Client: A phenylalanine juts from the first helix of my target, a DUF6455 family protein from an unclassified Actibacterium. What suits the site around it?

The target is: MFGFAKLEEHGKLVDKMADAVGVDLDEMEQRGELSLEAREDLVKRCVGCADTCDCQQYLAQTPPGSAEAAPDYCLNRDAFAAMRGAKG

My starting nanobody is: QVQLVESGGGLVQAGGSLRLSCAASGYTFGLYIAGWFRQAPGKEREGVAAMMWSREFALYADSVKGRFTISRDKGKNTVYLQMDSLKPEDTATYYCAALPRRRRRGGKYHWGQGTQVTVSS

The predicted pose of the binder on its target:
Amino acid sequence: MFGFAKLEEHGKLVDKMADAVGVDLDEMEQRGELSLEAREDLVKRCVGCADTCDCQQYLAQTPPGSAEAAPDYCLNRDAFAAMRGAKG
Amino acid sequence: QVQLVESGGGLVQAGGSLRLSCAASGYTFGLYIAGWFRQAPGKEREGVAAMMWSREFALYADSVKGRFTISRDKGKNTVYLQMDSLKPEDTATYYCAALPRRRRRGGKYHWGQGTQVTVSS
Repeated sequence: MFGFAKLEEHGKLVDKMADAVGVDLDEMEQRGELSLEAREDLVKRCVGCADTCDCQQYLAQTPPGSAEAAPDYCLNRDAFAAMRGAKG
Repeated sequence: QVQLVESGGGLVQAGGSLRLSCAASGYTFGLYIAGWFRQAPGKEREGVAAMMWSREFALYADSVKGRFTISRDKGKNTVYLQMDSLKPEDTATYYCAALPRRRRRGGKYHWGQGTQVTVSS
């Protein structure tokens, strides 16, 4: 499954990585702190990632809320850091 | 329940064009991903084009890049596939697919019933 499956897969990876660093994207969107466009930008950026296997292995070993930052290879690392900083 | 209804299929000569439409209804929070798949007799269903609903970001199968364009009209809740420079190899049943945006993660693809596209030489 091409294209559609890739968008779906990377959407899940974005959600799981956010969970790992203690960022609830669903809640932020509901509160108006994250626009639909900004959330979709996270997915677009993730689709450009060359390290999907490393990302999947990292997430398999990383419980929700257990990480202070996304791995260095994550193209959304800075975006997640900004979201964590906004939480306070 | 999300419902998808395709239209616009038909018979066309090679080199011609068709525009498929997929009217979507029955969702609460909008769509997240919309796309088109196709299946020729005796072959596996394959993805053709997909896009994120709120952003104009689309992905295409290599076999259709430069010839097909996916788009949408948020006001009409409709996804389109513009097919140009059609080839006999594009003959297939075309299915619209969508993943609705949900408050909680996890959801299933919803599929239309399909529309036949036949390209004659």

Consultant: That design has no reliable pose on the target. Every structure and binding effect here is a prediction, as none of these binders has been made or tested. Numbering runs sequentially along each chain, without an antibody scheme.

Client: What does lysine in place of Arg105, in the binder's CDR3, do?

Consultant: Predicted binding stays about the same. The lysine keeps the positive charge and makes no lasting contact with the target.

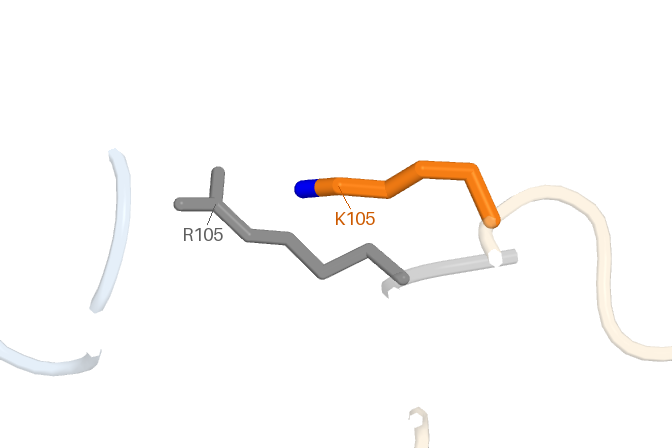
Lysine in place of Arg105, with the old binder overlaid on the new pose, old side chain gray, new orange, and no target residue (blue in close-ups) near enough to draw. Each close-up shows one of several predicted models, with close polar atoms joined by dashes; the text follows the consensus of the predictions, so the two can differ.

Client: And lysine in place of Gly35 in CDR1, with isoleucine in place of Phe57 in CDR2?

Consultant: The pair underperforms in silico. It adds a long, charged side chain and removes a ring, but with no dependable pose, neither can be singled out.

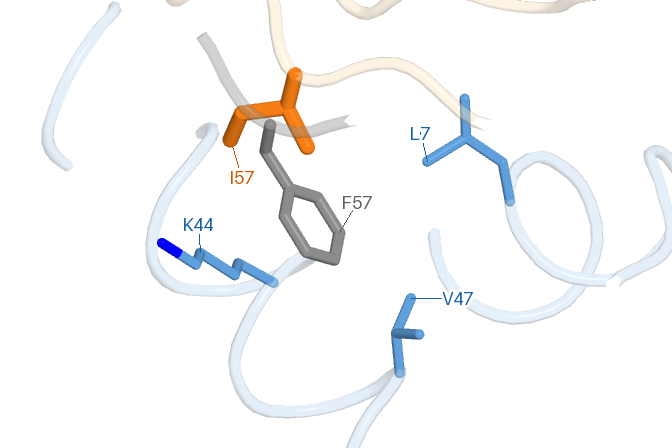
Isoleucine in place of Phe57, with target Leu7, Lys44 and Val47.

Client: How about methionine in place of Ala34 in CDR1, plus aspartate in place of Arg55 in CDR2?

Consultant: Little change in binding is expected, despite the charge reversal. The pose remains uncertain.

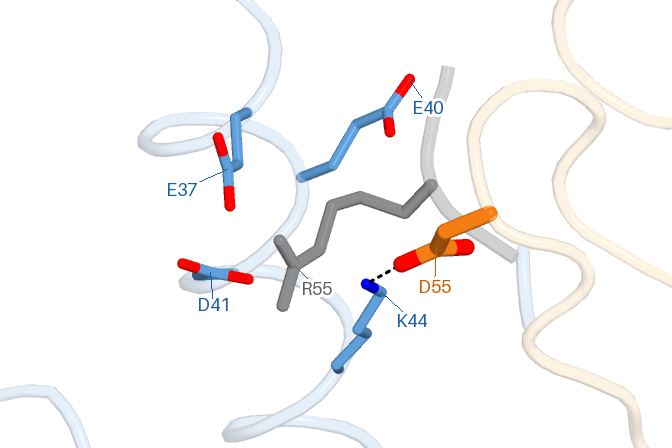
Aspartate in place of Arg55, with target Glu37, Glu40, Asp41 and Lys44.

Client: Histidine in place of Phe57?

Consultant: That is predicted to weaken binding. Histidine is smaller and more polar, so hydrophobic surface may matter here, though there are no trustworthy contacts to check.

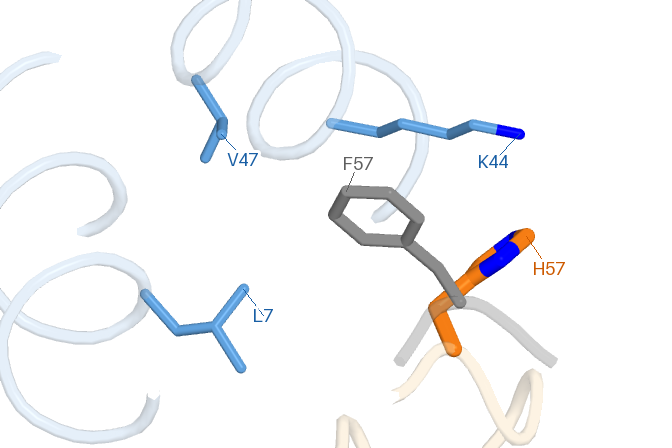
Histidine in place of Phe57, with target Leu7, Lys44 and Val47.

Client: Proline in place of Phe57?

Consultant: It is expected to hurt too, and the pose is still unresolved. Proline constrains the backbone and, like both earlier replacements, lacks phenylalanine's broad nonpolar face.

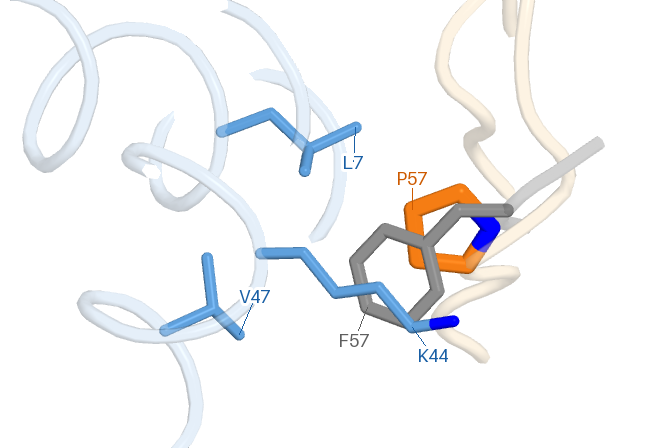
Proline in place of Phe57, with target Leu7, Lys44 and Val47.

Client: What about leucine in place of Ala50, in CDR2?

Consultant: Leucine underperforms in silico. Room may be limited there, but without a settled pose that is a guess.

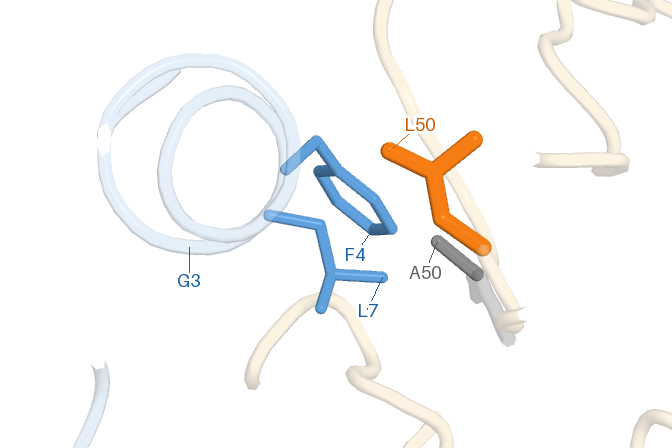
Leucine in place of Ala50, with target Gly3, Phe4 and Leu7.

Client: Glutamine in place of Leu59, also in CDR2?

Consultant: Computed binding is essentially level. The polar side chain seems tolerated, although the nanobody's placement stays unclear.

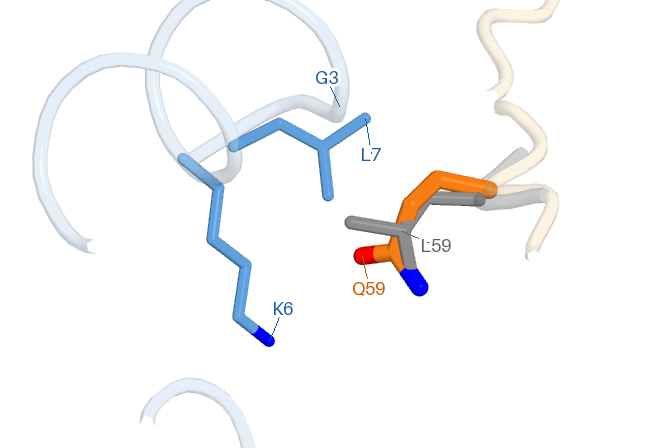
Glutamine in place of Leu59, with target Gly3, Lys6 and Leu7.

Client: Tyrosine in place of Met52, in the same loop?

Consultant: Binding is predicted to weaken. A bulky ring may fit less easily than a flexible chain, but no reliable pose shows this.

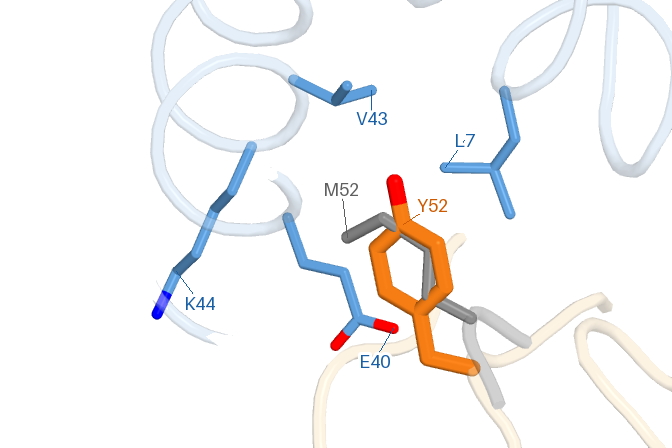
Tyrosine in place of Met52, with target Leu7, Glu40, Val43 and Lys44.

Client: Glycine in place of Ala50?

Consultant: It makes no real difference in silico. A pose does emerge, with the glycine just brushing target Gly3, Phe4 and Leu7. Shrinking this residue seems easier than enlarging it.

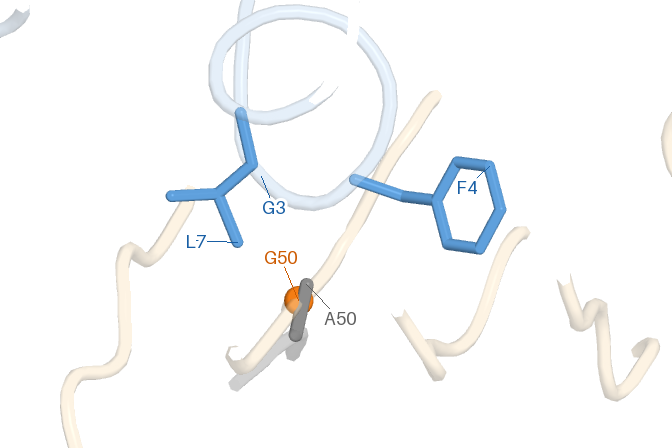
Glycine in place of Ala50, with target Gly3, Phe4 and Leu7.

Client: Serine in place of Met52, together with isoleucine in place of Leu59?

Consultant: This step is expected to hurt, and yields no credible pose. Serine gives up nonpolar bulk and isoleucine moves a branch toward the backbone; either could be responsible. The starting nanobody remains the best design so far.

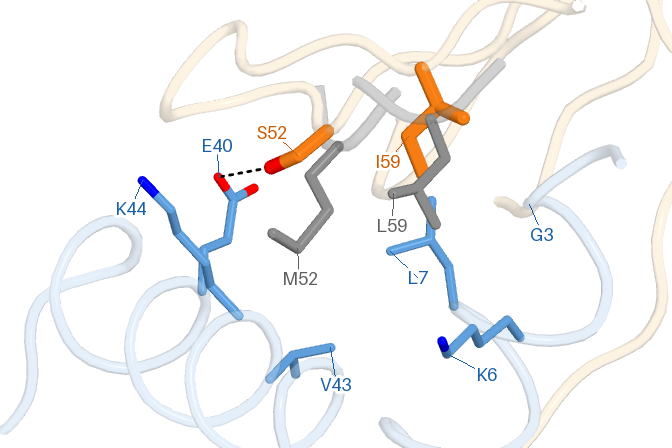
Serine in place of Met52 and isoleucine in place of Leu59, with target Gly3, Lys6, Leu7, Glu40, Val43 and Lys44.

Client: Leucine in place of Met52?

Consultant: It is predicted to strengthen binding greatly, and is carried forward. Where the methionine design had no settled pose, Leu52 nestles against target Leu7, Val43 and Glu40, bridging two helices. I infer that this spot suits a compact hydrophobic side chain, less floppy than methionine, less bulky than tyrosine and more substantial than serine.

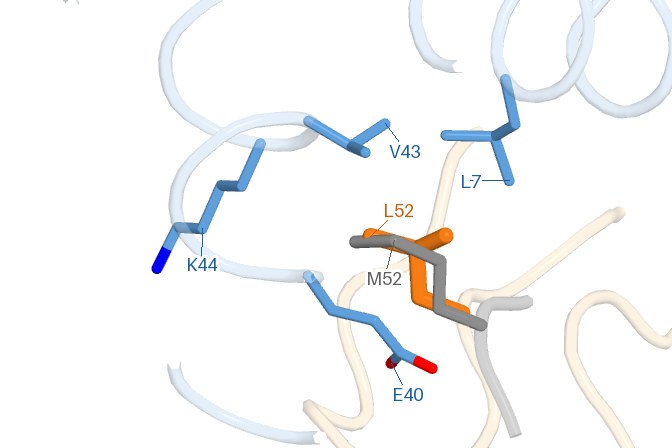
Leucine in place of Met52, with target Leu7, Glu40, Val43 and Lys44.

Client: On that design, what about asparagine in place of Ser54, in CDR2?

Consultant: It outperforms in silico and becomes the best design so far. Serine already rests on target Leu36 and Glu37 and hydrogen-bonds to Glu40 through both backbone and side chain. Asparagine keeps all that and also packs against Glu40, while binder Leu52 and Arg55 now reach target Lys44. The longer polar side chain probably seats the loop more snugly.

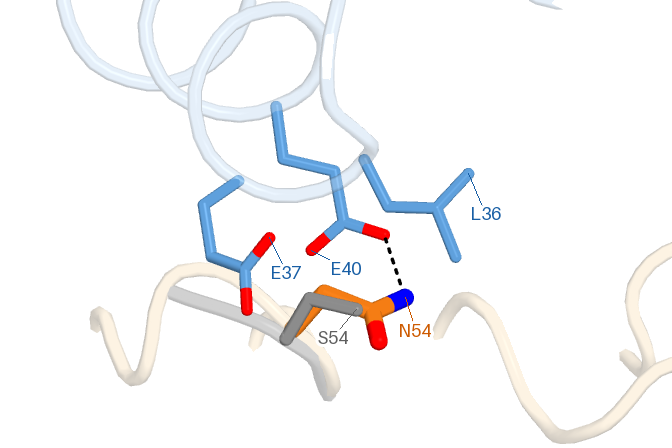
Asparagine in place of Ser54, with target Leu36, Glu37 and Glu40.

Client: Next, tyrosine in place of Leu52, with proline in place of Ala98 in CDR3?

Consultant: They underperform badly in silico. The pose dissolves, taking with it Leu52's packing and Ala98's light touch on target Phe4. Tyrosine's earlier result makes it a suspect, but proline could also distort CDR3.

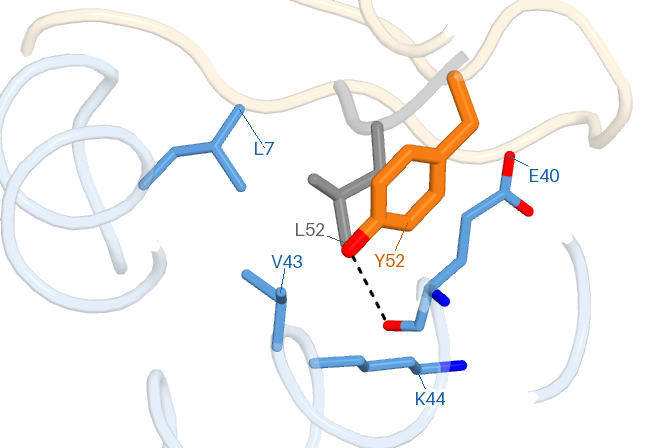
Tyrosine in place of Leu52, with target Leu7, Glu40, Val43 and Lys44.

Client: Serine in place of Gly35, and lysine in place of Leu99 in CDR3?

Consultant: Together they are predicted to weaken binding. Serine grazes target Phe4 as glycine does. Lysine forms a salt bridge with target Glu8 but gives up leucine's packing on Phe4 and Glu8, and binder Leu52 and Arg55 lose touch with Lys44. An exposed charge pair may be poor compensation for covering an aromatic ring, though serine's share is unknown.

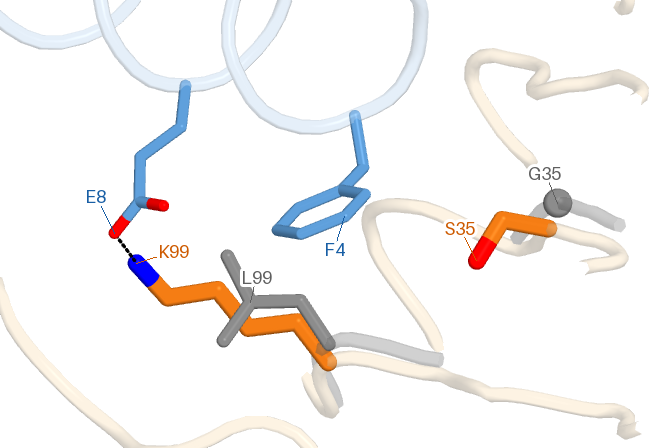
Serine in place of Gly35 and lysine in place of Leu99, with target Phe4 and Glu8.

Client: Isoleucine in place of Ala50?

Consultant: Expect it to hurt a great deal. Alanine sits against target Gly3 and Phe4, and isoleucine adds Phe2 and Leu7. Yet binder Leu59 loses Gly3, and Leu52 and Arg55 lose Lys44. The extra bulk probably props the surfaces apart, which fits the results for leucine and glycine here.

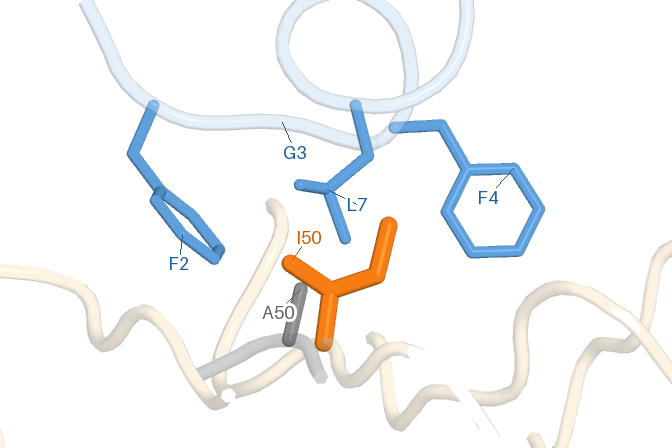
Isoleucine in place of Ala50, with target Phe2, Gly3, Phe4 and Leu7.

Client: Glutamate in place of Leu52?

Consultant: Predicted binding weakens sharply. Leucine's packing on target Leu7, Glu40, Val43 and Lys44 gives way to no dependable pose. A carboxylate would be costly to bury among nonpolar groups, especially beside negatively charged Glu40.

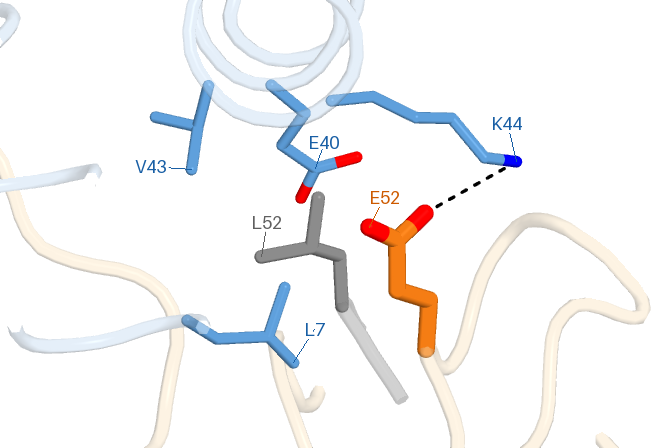
Glutamate in place of Leu52, with target Leu7, Glu40, Val43 and Lys44.

Client: Serine in place of Gly30 in CDR1, with asparagine in place of Arg55?

Consultant: This pair outperforms the best design so far in silico and is kept. Position 30 has no steady target contact either way. Arg55 packs along target Glu40, Asp41 and Lys44, forming a salt bridge with Asp41 but bringing its positive charge close to Lys44. Asparagine retains the hydrogen bond from its backbone to Glu40, adds bonds to Asp41 and the Glu40 backbone, and packs on Glu37 and Glu40. Binder Tyr32 loses contact with Glu40, and Leu52 with Lys44. A neutral amide may suit these mixed charges better than arginine or aspartate, but neither substitution is tried alone.

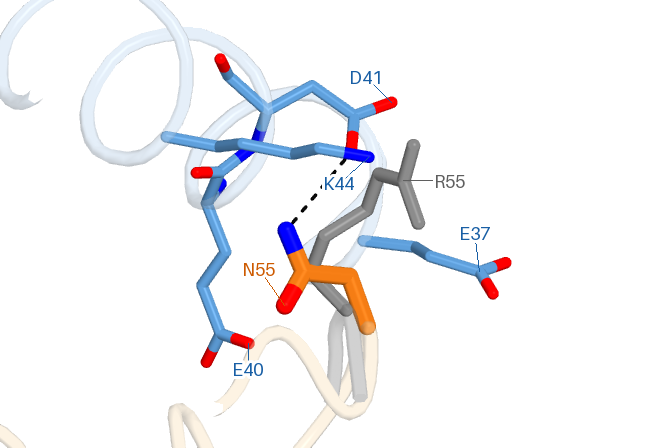
Asparagine in place of Arg55, with target Glu37, Glu40, Asp41 and Lys44.

Client: Which design is best overall?

Consultant: The one carrying Ser30, Leu52, Asn54 and Asn55. It far outperforms the start in silico, with moderate confidence in its interface.

Its sequence is: QVQLVESGGGLVQAGGSLRLSCAASGYTFSLYIAGWFRQAPGKEREGVAAMLWNNEFALYADSVKGRFTISRDKGKNTVYLQMDSLKPEDTATYYCAALPRRRRRGGKYHWGQGTQVTVSS

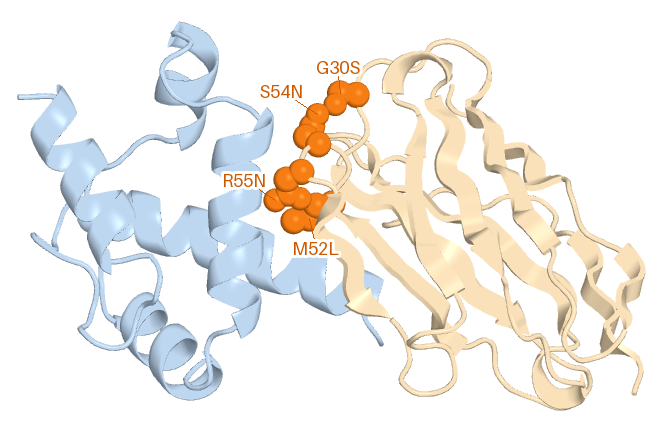
The final complex, with the target pale blue, the binder pale orange and side chains that differ from the start as orange spheres.

Client: So what does this target want?

Consultant: The predictions favor hydrophobic cover for its Phe4 and Leu7. Binder Ile33, Phe37, Ala50, Ala97, Leu99 and Tyr109 surround Phe4, with Tyr109 also hydrogen-bonding to target Glu8. Leucine at binder position 52, against target Leu7, Glu40 and Val43, brings the largest gain. Phenylalanine is preferred at 57, lying on target Leu7, Lys44 and Val47, and position 50 should stay small.

Around target Glu40 and Asp41, the predictions favor neutral hydrogen-bonding side chains: asparagine at binder position 54 and, less certainly, at 55. They argue against bulk at 50, an acid or large ring at 52, and probably against trading Leu99's packing for a salt bridge.